# A minibinder for a Rhizophagus BTB domain-containing protein

The surface this binder covers is a mostly helical patch near the C-terminal end of its target, a BTB domain-containing protein from Rhizophagus. Nonpolar side chains lie there among lysines and acidic residues. All structures and binding effects below are model predictions, and experiments might show otherwise.

Target sequence: MNYEHTQNLANDLSNLLKDDSNSDVKIRVGKEQNIKEFKAHSIILSSRSIYFQKAFSEQWAKKEDGFFISSQPNISPKVFEILKNYIYLGKISVDNNEISLVDILIASDELGLLELYQQLEKRLLENESAWKLPKDFITLCQHDRLSSLYQVAVGLVCKNPKFFFKSKEFSNMKEEHLIQILKHDEN

Starting binder: MLTEEELKKNPNAKALIEFLKEVKDKHKGNKDLELLKKFFERIQEDDDDDDDENILLFFYRQAKRLAKR

Predicted starting complex, target first:
């Protein structure tokens, strides 16, 4: 006989999201005028994130006043809040039109959230409507290690070039990315 | 296709069209510039309501840039 109470476990862990007692991590997230400090529990972050597992190990840990210290300047506070909820609860819901799935995917890669990364990659590869163009193309130009997604984004630009080339983001595109669009359109 | 009226109103369009006519003669073998010409001609076939001056200026600048390579 087997019992599985994973929903109750997630509900109990949700209280830790709201409760800073026994928190031993401070995370500075974001850049410039969009910075927020998050508090968290190192054992939860380390158990769920490959990045935090290494960052809070004895070899790499930075501590200040009894807190583990971490900085995530390339992740926005809104994206990090989503990922923290995912770390604690194993759930993700993105209903906000302002939040790009590409931004969440890049942050999940940085934090070593492999199952989330794979799920988001699959969704973006399979669903053209999941993209926020032209923004997502510009973002991927800065992360060309994501070659499969980049090629999909190039293809989406070729399908509707007027939408892309009417945008202000167009003027900031490096020549190498223009050539990738031109080569893709040839094929 | 750009009309004569549009060419009179938009010097970047005129400059771009004249430059692209020269590609076969003055820039033979420049594959990237040939690709740009084909791409621009394809998007011009689209029935867009307005010519965007920023698009035309962008393509003109890129055409000149690729011609120097």
């Amino acid at each position: 006989m087997n019992y599985e109470h994973t929903q109750n476990l997630a509900n109990d862990l949700s209280n830790l999201l709201k409760d800073d007692s026994n928190s031993d991590v401070k995370i500075r997230v974001g850049k410039e005028q969009n910075i927020k400090e998050f508090k968290a529990h190192s054992i939860i972050l380390s158990s769920r994130s490959i990045y935090f597992q290494k960052a809070f190990s004895e070899q790499w840990a930075k501590k200040e006043d009894g807190f583990f210290i971490s900085s995530q300047p390339n992740i926005s506070p809104k994206v990090f809040e989503i990922l923290k909820n995912y770390i604690y609860l194993g759930k993700i819901s993105v209903d906000n039109n302002e939040i790009s799935l590409v931004d969440i995917l890049i942050a999940s890669d940085e934090l070593g959230l492999l199952e989330l990364y794979q799920q988001l990659e699959k969704r973006l590869l399979e669903n053209e409507s999941a993209w926020k163009l032209p923004k997502d193309f510009i973002t991927l130009c800065q992360h060309d290690r994501l070659s499969s997604l980049y090629q999909v984004a190039v293809g989406l630009v070729c399908k509707n070039p007027k939408f892309f080339f009417k945008s202000k983001e167009f003027s900031n595109m490096k020549e190498e990315h223009l050539i990738q669009i031109l080569k893709h359109d040839e094929n | 296709m750009l009309t004569e009226e549009e060419l009179k109103k938009n010097p970047n369009a005129k400059a771009l069209i004249e430059f692209l006519k020269e590609v076969k003669d003055k820039h033979k073998g420049n594959k990237d510039l040939e690709l740009l010409k084909k791409f621009f001609e394809r998007i011009q076939e689209d029935d867009d309501d307005d010519d965007d001056e920023n698009i035309l200026l962008f393509f003109y600048r890129q055409a000149k840039r690729l011609a120097k390579r």

The 69-residue minibinder meets the patch mainly with helices 3 and 4. Residues numbered up to 69 are the binder's, and those from 158 onward are the target's. Each round makes replacements in the template, meaning the best design so far, and is judged against it.

## Round 1

What happens with phenylalanine in place of Leu36, threonine in place of Arg42 and methionine in place of Phe59?

The combination is predicted to be strongly deleterious, and cannot be placed reliably on the target. In the template, Leu36 rests on Leu182 and Phe59 on Phe165, while Arg42 forms a salt bridge with Asp185 and a hydrogen bond to the Cys158 backbone. Short, uncharged threonine cannot supply that bridge, but any of the replacements could be responsible.

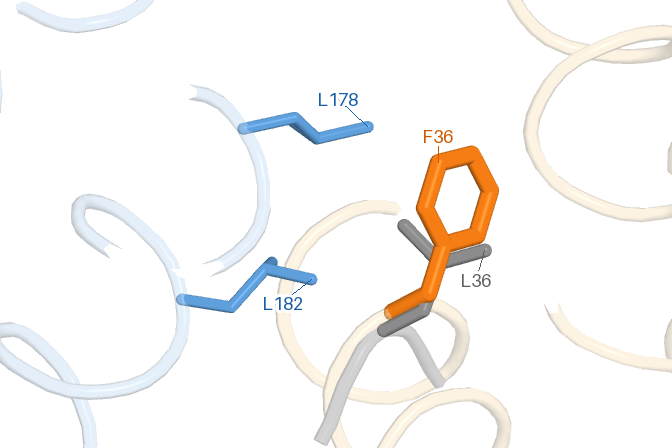
Phenylalanine in place of Leu36 near Leu178 and Leu182, with the old side chain gray, the new one orange and target residues blue. The close-ups each come from a single predicted structure, whose polar contacts are dashed; only those that persist from model to model count as bonds in the text.

## Round 2

Does methionine in place of Gln44, on helix 3, matter?

It is predicted to be neutral, so the template stays. Glutamine has no consistent contact with the target and methionine only grazes Lys162, probably too lightly to count.

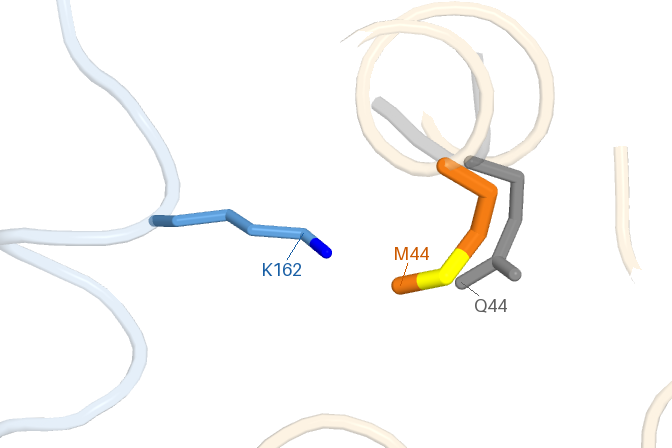
Methionine in place of Gln44, beside Lys162.

## Round 3

How does the binder fare with methionine in place of each of Ile43, Ile55 and Leu66?

The calculation favors this set, which becomes the template. On helix 3, Met43 keeps isoleucine's contact with Pro161 and adds Lys162. On helix 4, Met55 retains Phe165 but leaves Lys166, and Met66 only brushes Glu175 and its nonpolar neighbors. Arg65 and Arg69 also stop packing against Glu175. Flexible, unbranched methionine may fit the surface more easily, though no single replacement can be credited.

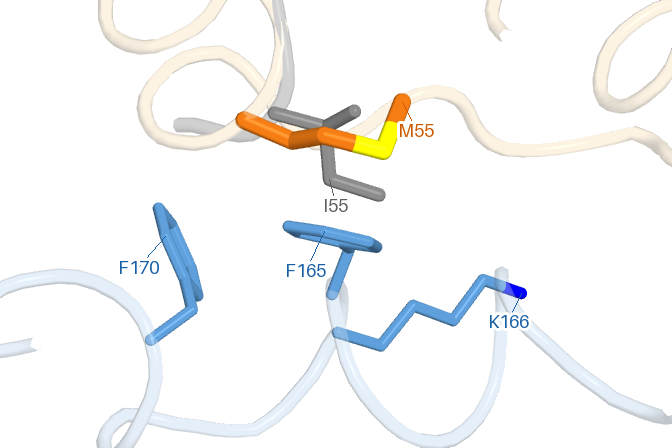
Methionine in place of Ile55, with Phe165, Lys166 and Phe170.

## Round 4

What follows from threonine in place of Leu35, glutamate in place of Asp48 and lysine in place of Met66?

Together they are heavily disfavored by the calculation, leaving no dependable model of the complex. Leu35 on helix 3 lies against Leu182, Lys183 and Glu186, and smaller, more polar threonine may cover them poorly. Lys66 brings charge near Leu178, Ile179 and Leu182, while loop residue Asp48 has no regular contact to lose. Their effects cannot be separated.

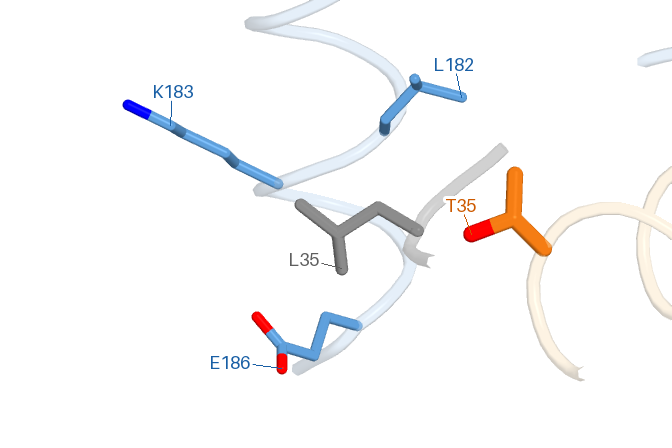
Threonine in place of Leu35, overlaid on the template's pose near Leu182, Lys183 and Glu186.

## Round 5

What is the effect of phenylalanine in place of Gln62, on helix 4?

The predicted effect is severely deleterious. Glutamine packs against Leu178, and the ring touches both Leu178 and Glu175. The added contact may be a liability, since phenylalanine crowds a carboxylate without offering it a hydrogen bond.

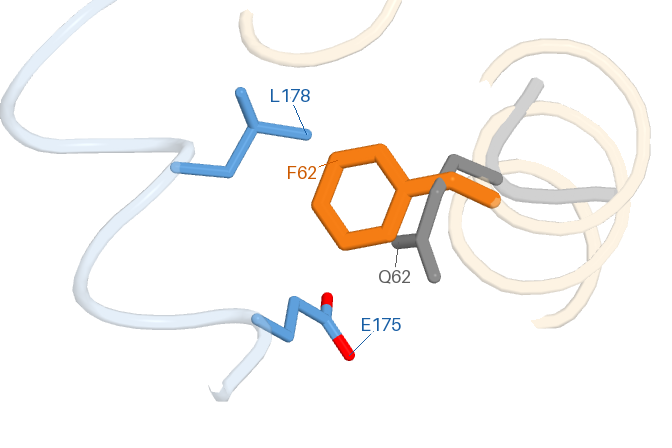
Phenylalanine in place of Gln62, next to Glu175 and Leu178.

## Round 6

How does tyrosine in place of Gln44 compare?

This replacement is disfavored by the calculation. Both side chains merely skim Lys162, and elsewhere Asp32 moves away from the like-charged Glu175. Neither observation explains the setback.

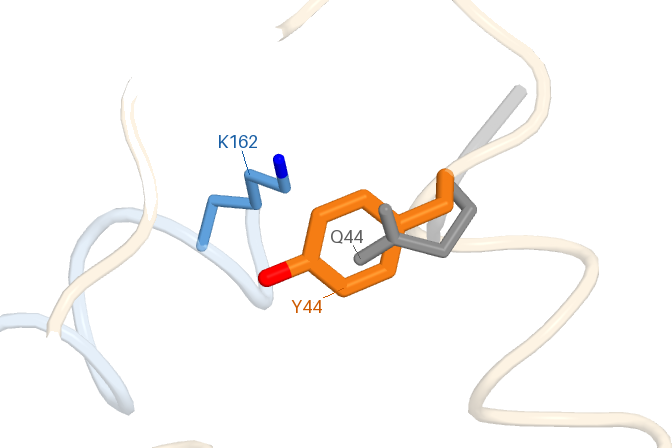
Tyrosine in place of Gln44, beside Lys162.

## Round 7

What does leucine in place of Phe58 do?

It is predicted to be highly deleterious, and the binder's position becomes uncertain. Phe58 projects from helix 4 onto Phe165, Phe170 and Leu178. Leucine is also hydrophobic, so the loss suggests that this site needs the reach and flat face of an aromatic ring.

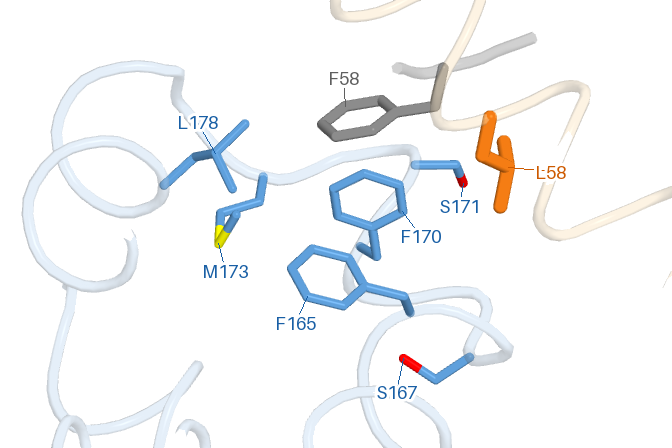
Leucine in place of Phe58, among Phe165, Phe170, Met173 and Leu178.

## Round 8

What comes of valine in place of Asp50, glutamate in place of Met55 and glutamine in place of Arg65?

The calculation strongly disfavors the trio and finds no trustworthy binding arrangement. Met55 lies on Phe165, where a carboxylate would be costly to bury. The other replacements remove charges that complement the target, as loop residue Asp50 lightly touches Lys166 and Arg65 lightly touches Glu175. Each could contribute.

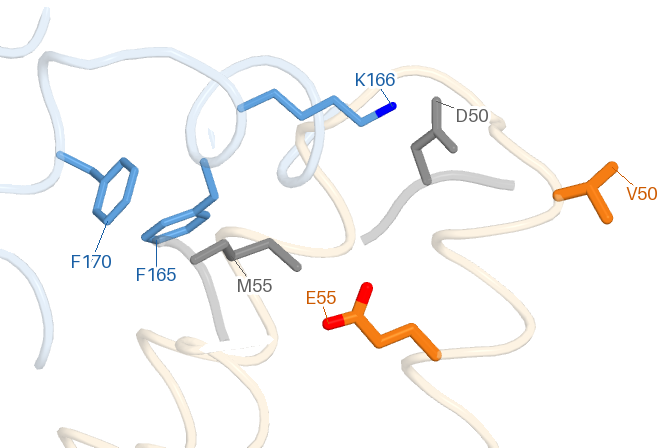
Glutamate in place of Met55 and valine in place of Asp50, overlaid on the template's pose near Phe165, Lys166 and Phe170.

## Round 9

How does the design respond to leucine in place of Pro11, in an early loop?

The replacement is predicted to be beneficial and joins the template. Neither residue keeps contact with the target, although Met43 now reaches Phe165. Removing proline's backbone constraint may let the binder settle differently, but the contacts give no direct explanation.

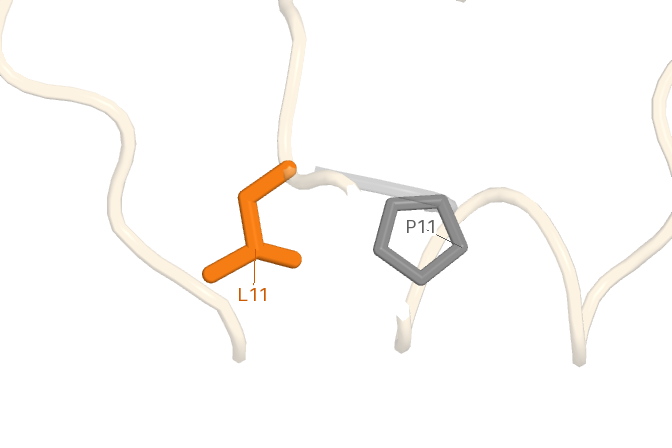
Leucine in place of Pro11, with the old binder laid onto the new pose and no target residue close enough to draw.

## Round 10

What about methionine in place of Phe58?

Methionine is disfavored by a wide margin in the calculation. It retains Phe170 but loses Phe165 and Leu178. In the loop, Asp47 gains contact with Lys162 while Asp50 loses a salt bridge to Lys166. A slender chain apparently cannot span the hydrophobic surface that the ring covers.

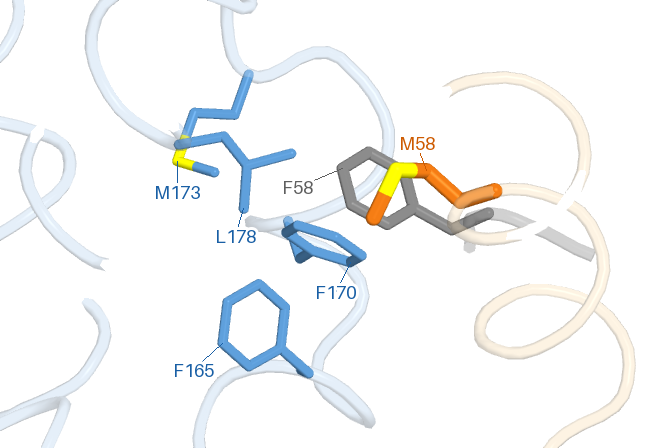
Methionine in place of Phe58, with Phe165, Phe170, Met173 and Leu178.

## Round 11

What results from arginine in place of Lys21, methionine in place of Gln44, proline in place of Asp48 and asparagine in place of Asp52?

The group is favored by the calculation, and all four replacements are carried forward. Positions 21, on helix 2, and 48 make no lasting target contact. Met44 still only grazes Lys162, and Asn52 packs against Lys166 as aspartate does.

The gains appear nearby: Asp50 forms a salt bridge with Lys162 and Asn54 hydrogen-bonds to the Lys166 backbone, although Met43 leaves Phe165. A stiffer acidic loop with less internal repulsion may meet the lysines better, but individual contributions are unresolved.

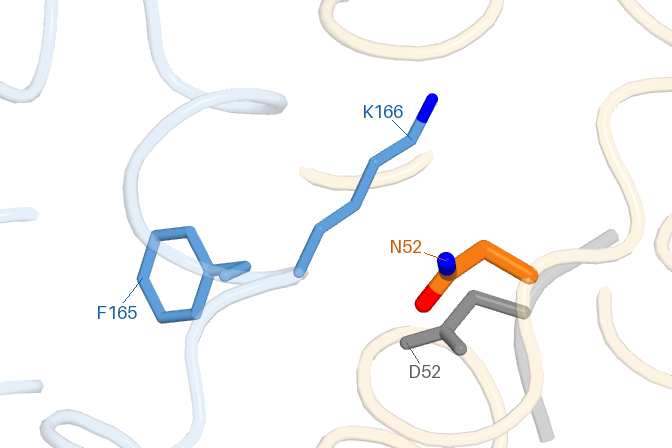
Asparagine in place of Asp52, near Phe165 and Lys166.

## Round 12

What happens with tyrosine in place of both Leu35 and Met66, alanine in place of Phe39 and phenylalanine in place of Met43?

A large deleterious effect is predicted, with no credible placement of the binder. Phe39 on helix 3 covers Pro161, Phe165, Ile181, Leu182 and Asp185, and alanine would probably leave a gap. The new rings may also crowd the spots where Leu35 meets Leu182, Met43 meets Pro161 and Met66 meets Glu175. This round cannot apportion the blame.

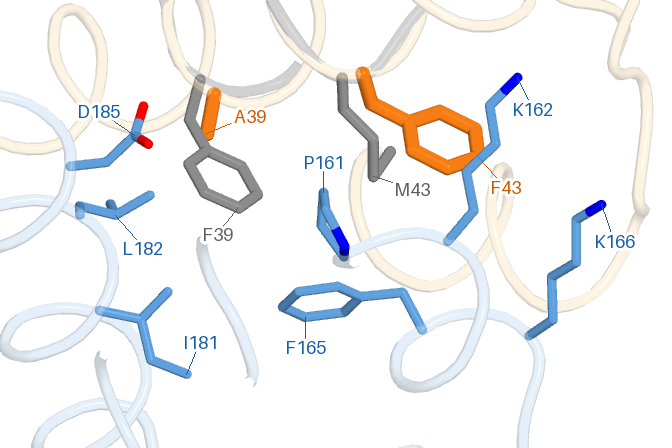
Alanine in place of Phe39 and phenylalanine in place of Met43, overlaid on the template's pose near Pro161, Lys162, Phe165 and Leu182.

## Round 13

How does tyrosine in place of Arg42 fare?

It is predicted to be deleterious. Tyrosine still leans on Asp185, but the salt bridge and the hydrogen bond to the Cys158 backbone disappear. Leu35 gains contact with Lys183, which seems insufficient to offset the loss of arginine's charge and hydrogen bonding.

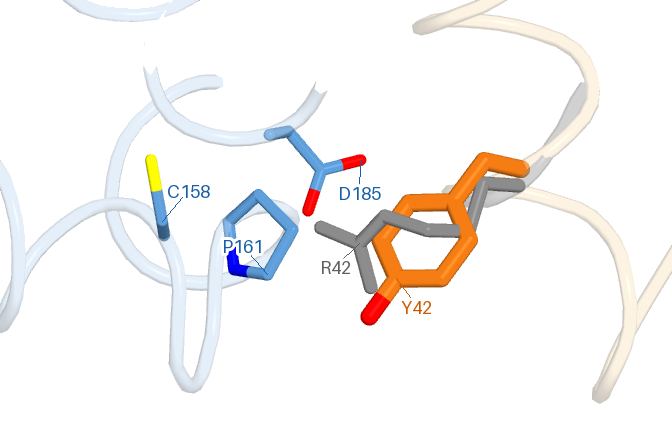
Tyrosine in place of Arg42, with Cys158, Pro161 and Asp185.

## Round 14

What is the result of alanine in place of Asp32, glutamate in place of Asp47 and arginine in place of Gln62?

These replacements are sharply disfavored by the calculation, and how the variant would sit is unclear. Alanine removes a negative charge near Glu175 but shortens the side chain that touches Ile179. Asp47 has a backbone hydrogen bond to Lys162, which glutamate could in principle keep. Gln62 now hydrogen-bonds to Glu175 while resting on Leu178, and arginine may be too long for that spot. The cause is not isolated.

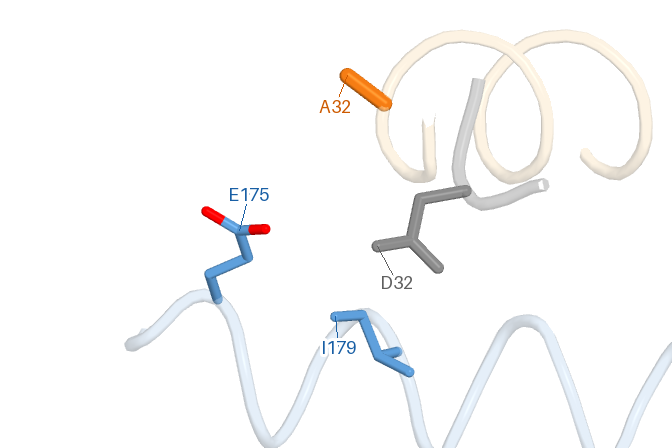
Alanine in place of Asp32, overlaid on the template's pose near Glu175 and Ile179.

## Round 15

What follows from glutamate in place of Asp32, tyrosine in place of Phe39 and glutamine in place of Phe58?

The prediction is strongly deleterious. Glu32 keeps aspartate's contacts, but Tyr39 loses Ile181 and Asp185, and Gln58 loses Phe165, Met173 and Leu178. Arg42 also lets go of Cys158, while a few contacts form elsewhere. Adding polarity at both phenylalanine sites probably disrupts the hydrophobic center, though their shares are unknown.

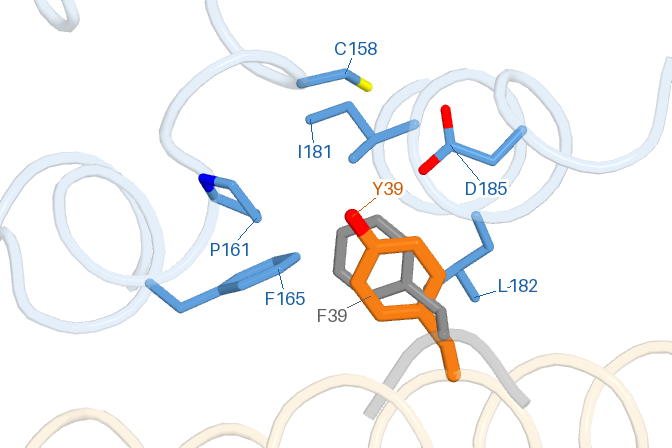
Tyrosine in place of Phe39, among Pro161, Phe165, Ile181, Leu182 and Asp185.

## Round 16

What does tyrosine in place of Phe58 do?

Its predicted effect is neutral, and Phe58 stays in the template. Tyrosine preserves packing with Phe165, Phe170, Met173 and Leu178, trades Ser171 for Asn172 and hydrogen-bonds to the Met173 backbone. Lys31 gains a salt bridge to Glu186, while Asn54 loses its hold on Lys166. Keeping the ring seems to be what counts, with the hydroxyl bringing no net advantage.

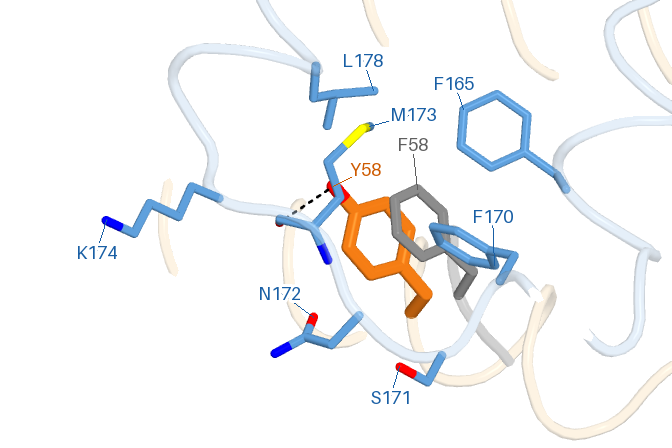
Tyrosine in place of Phe58, with Phe165, Phe170, Asn172, Met173 and Leu178.

## Round 17

What happens with phenylalanine in place of Met43 on its own?

The calculation disfavors it heavily. The ring keeps Pro161 and Lys162 and adds Phe165, but Arg42 loses its hydrogen bond to Cys158 and Asp50 its salt bridge to Lys162. Rigid bulk here may displace neighboring polar interactions, and could also account for some of the loss in round 12.

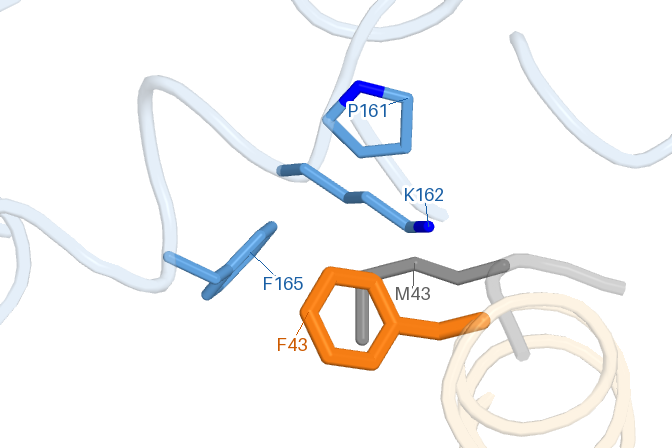
Phenylalanine in place of Met43, against Pro161, Lys162 and Phe165.

## Round 18

What comes of proline in place of Lys28, asparagine in place of Asp51 and isoleucine in place of Met55?

The set is predicted to be neutral and is not adopted. Loop positions 28 and 51 have no sustained target contact before or after. Ile55 keeps Phe165 and Lys166 and adds Lys162, but lacks Met55's backbone hydrogen bond with Phe165. Lys31 also pairs with Glu186. Either nonpolar side chain appears workable at 55.

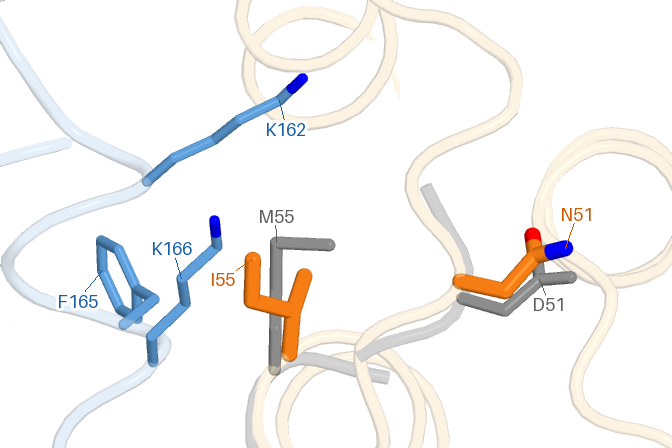
Isoleucine in place of Met55 and asparagine in place of Asp51, near Lys162, Phe165 and Lys166.

## The best design and what the target wants

The best design is the template from round 11, which also carries the replacements of rounds 3 and 9. The calculation favors it greatly over the starting binder and models its interface with confidence.

Final binder: MLTEEELKKNLNAKALIEFLREVKDKHKGNKDLELLKKFFERMMEDDPDDDNENMLLFFYRQAKRMAKR

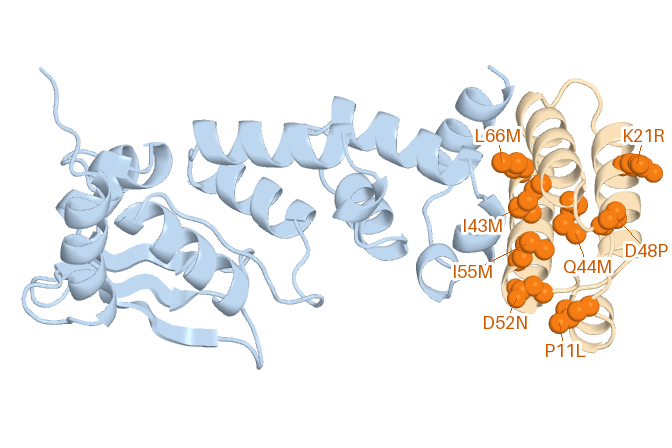
The final complex, with the target pale blue, the binder pale orange and side chains that differ from the start as orange spheres.

The predictions favor a hydrophobic center built around the target's Phe165, Leu178 and Leu182. The clearest need is an aromatic ring at binder position 58, either phenylalanine or tyrosine. Phe39, Phe59, Leu35 and Leu36 complete this center and look worth keeping, although none is tested alone. Methionine suits position 43, and methionine or isoleucine suits 55.

Around the center, the predictions favor polar partners: arginine at 42 for Asp185 and the Cys158 backbone, and glutamine at 62 for Glu175. In the final model, loop residues Asp46 and Asp50 pair with Lys162, and Asp50 also with Lys166.

The calculation argues against nonaromatic side chains at 58, aromatic rings at 42, 43 and 62, and tyrosine at 44. An added contact is no guarantee of progress on this surface, especially when it costs a neighboring salt bridge or hydrogen bond.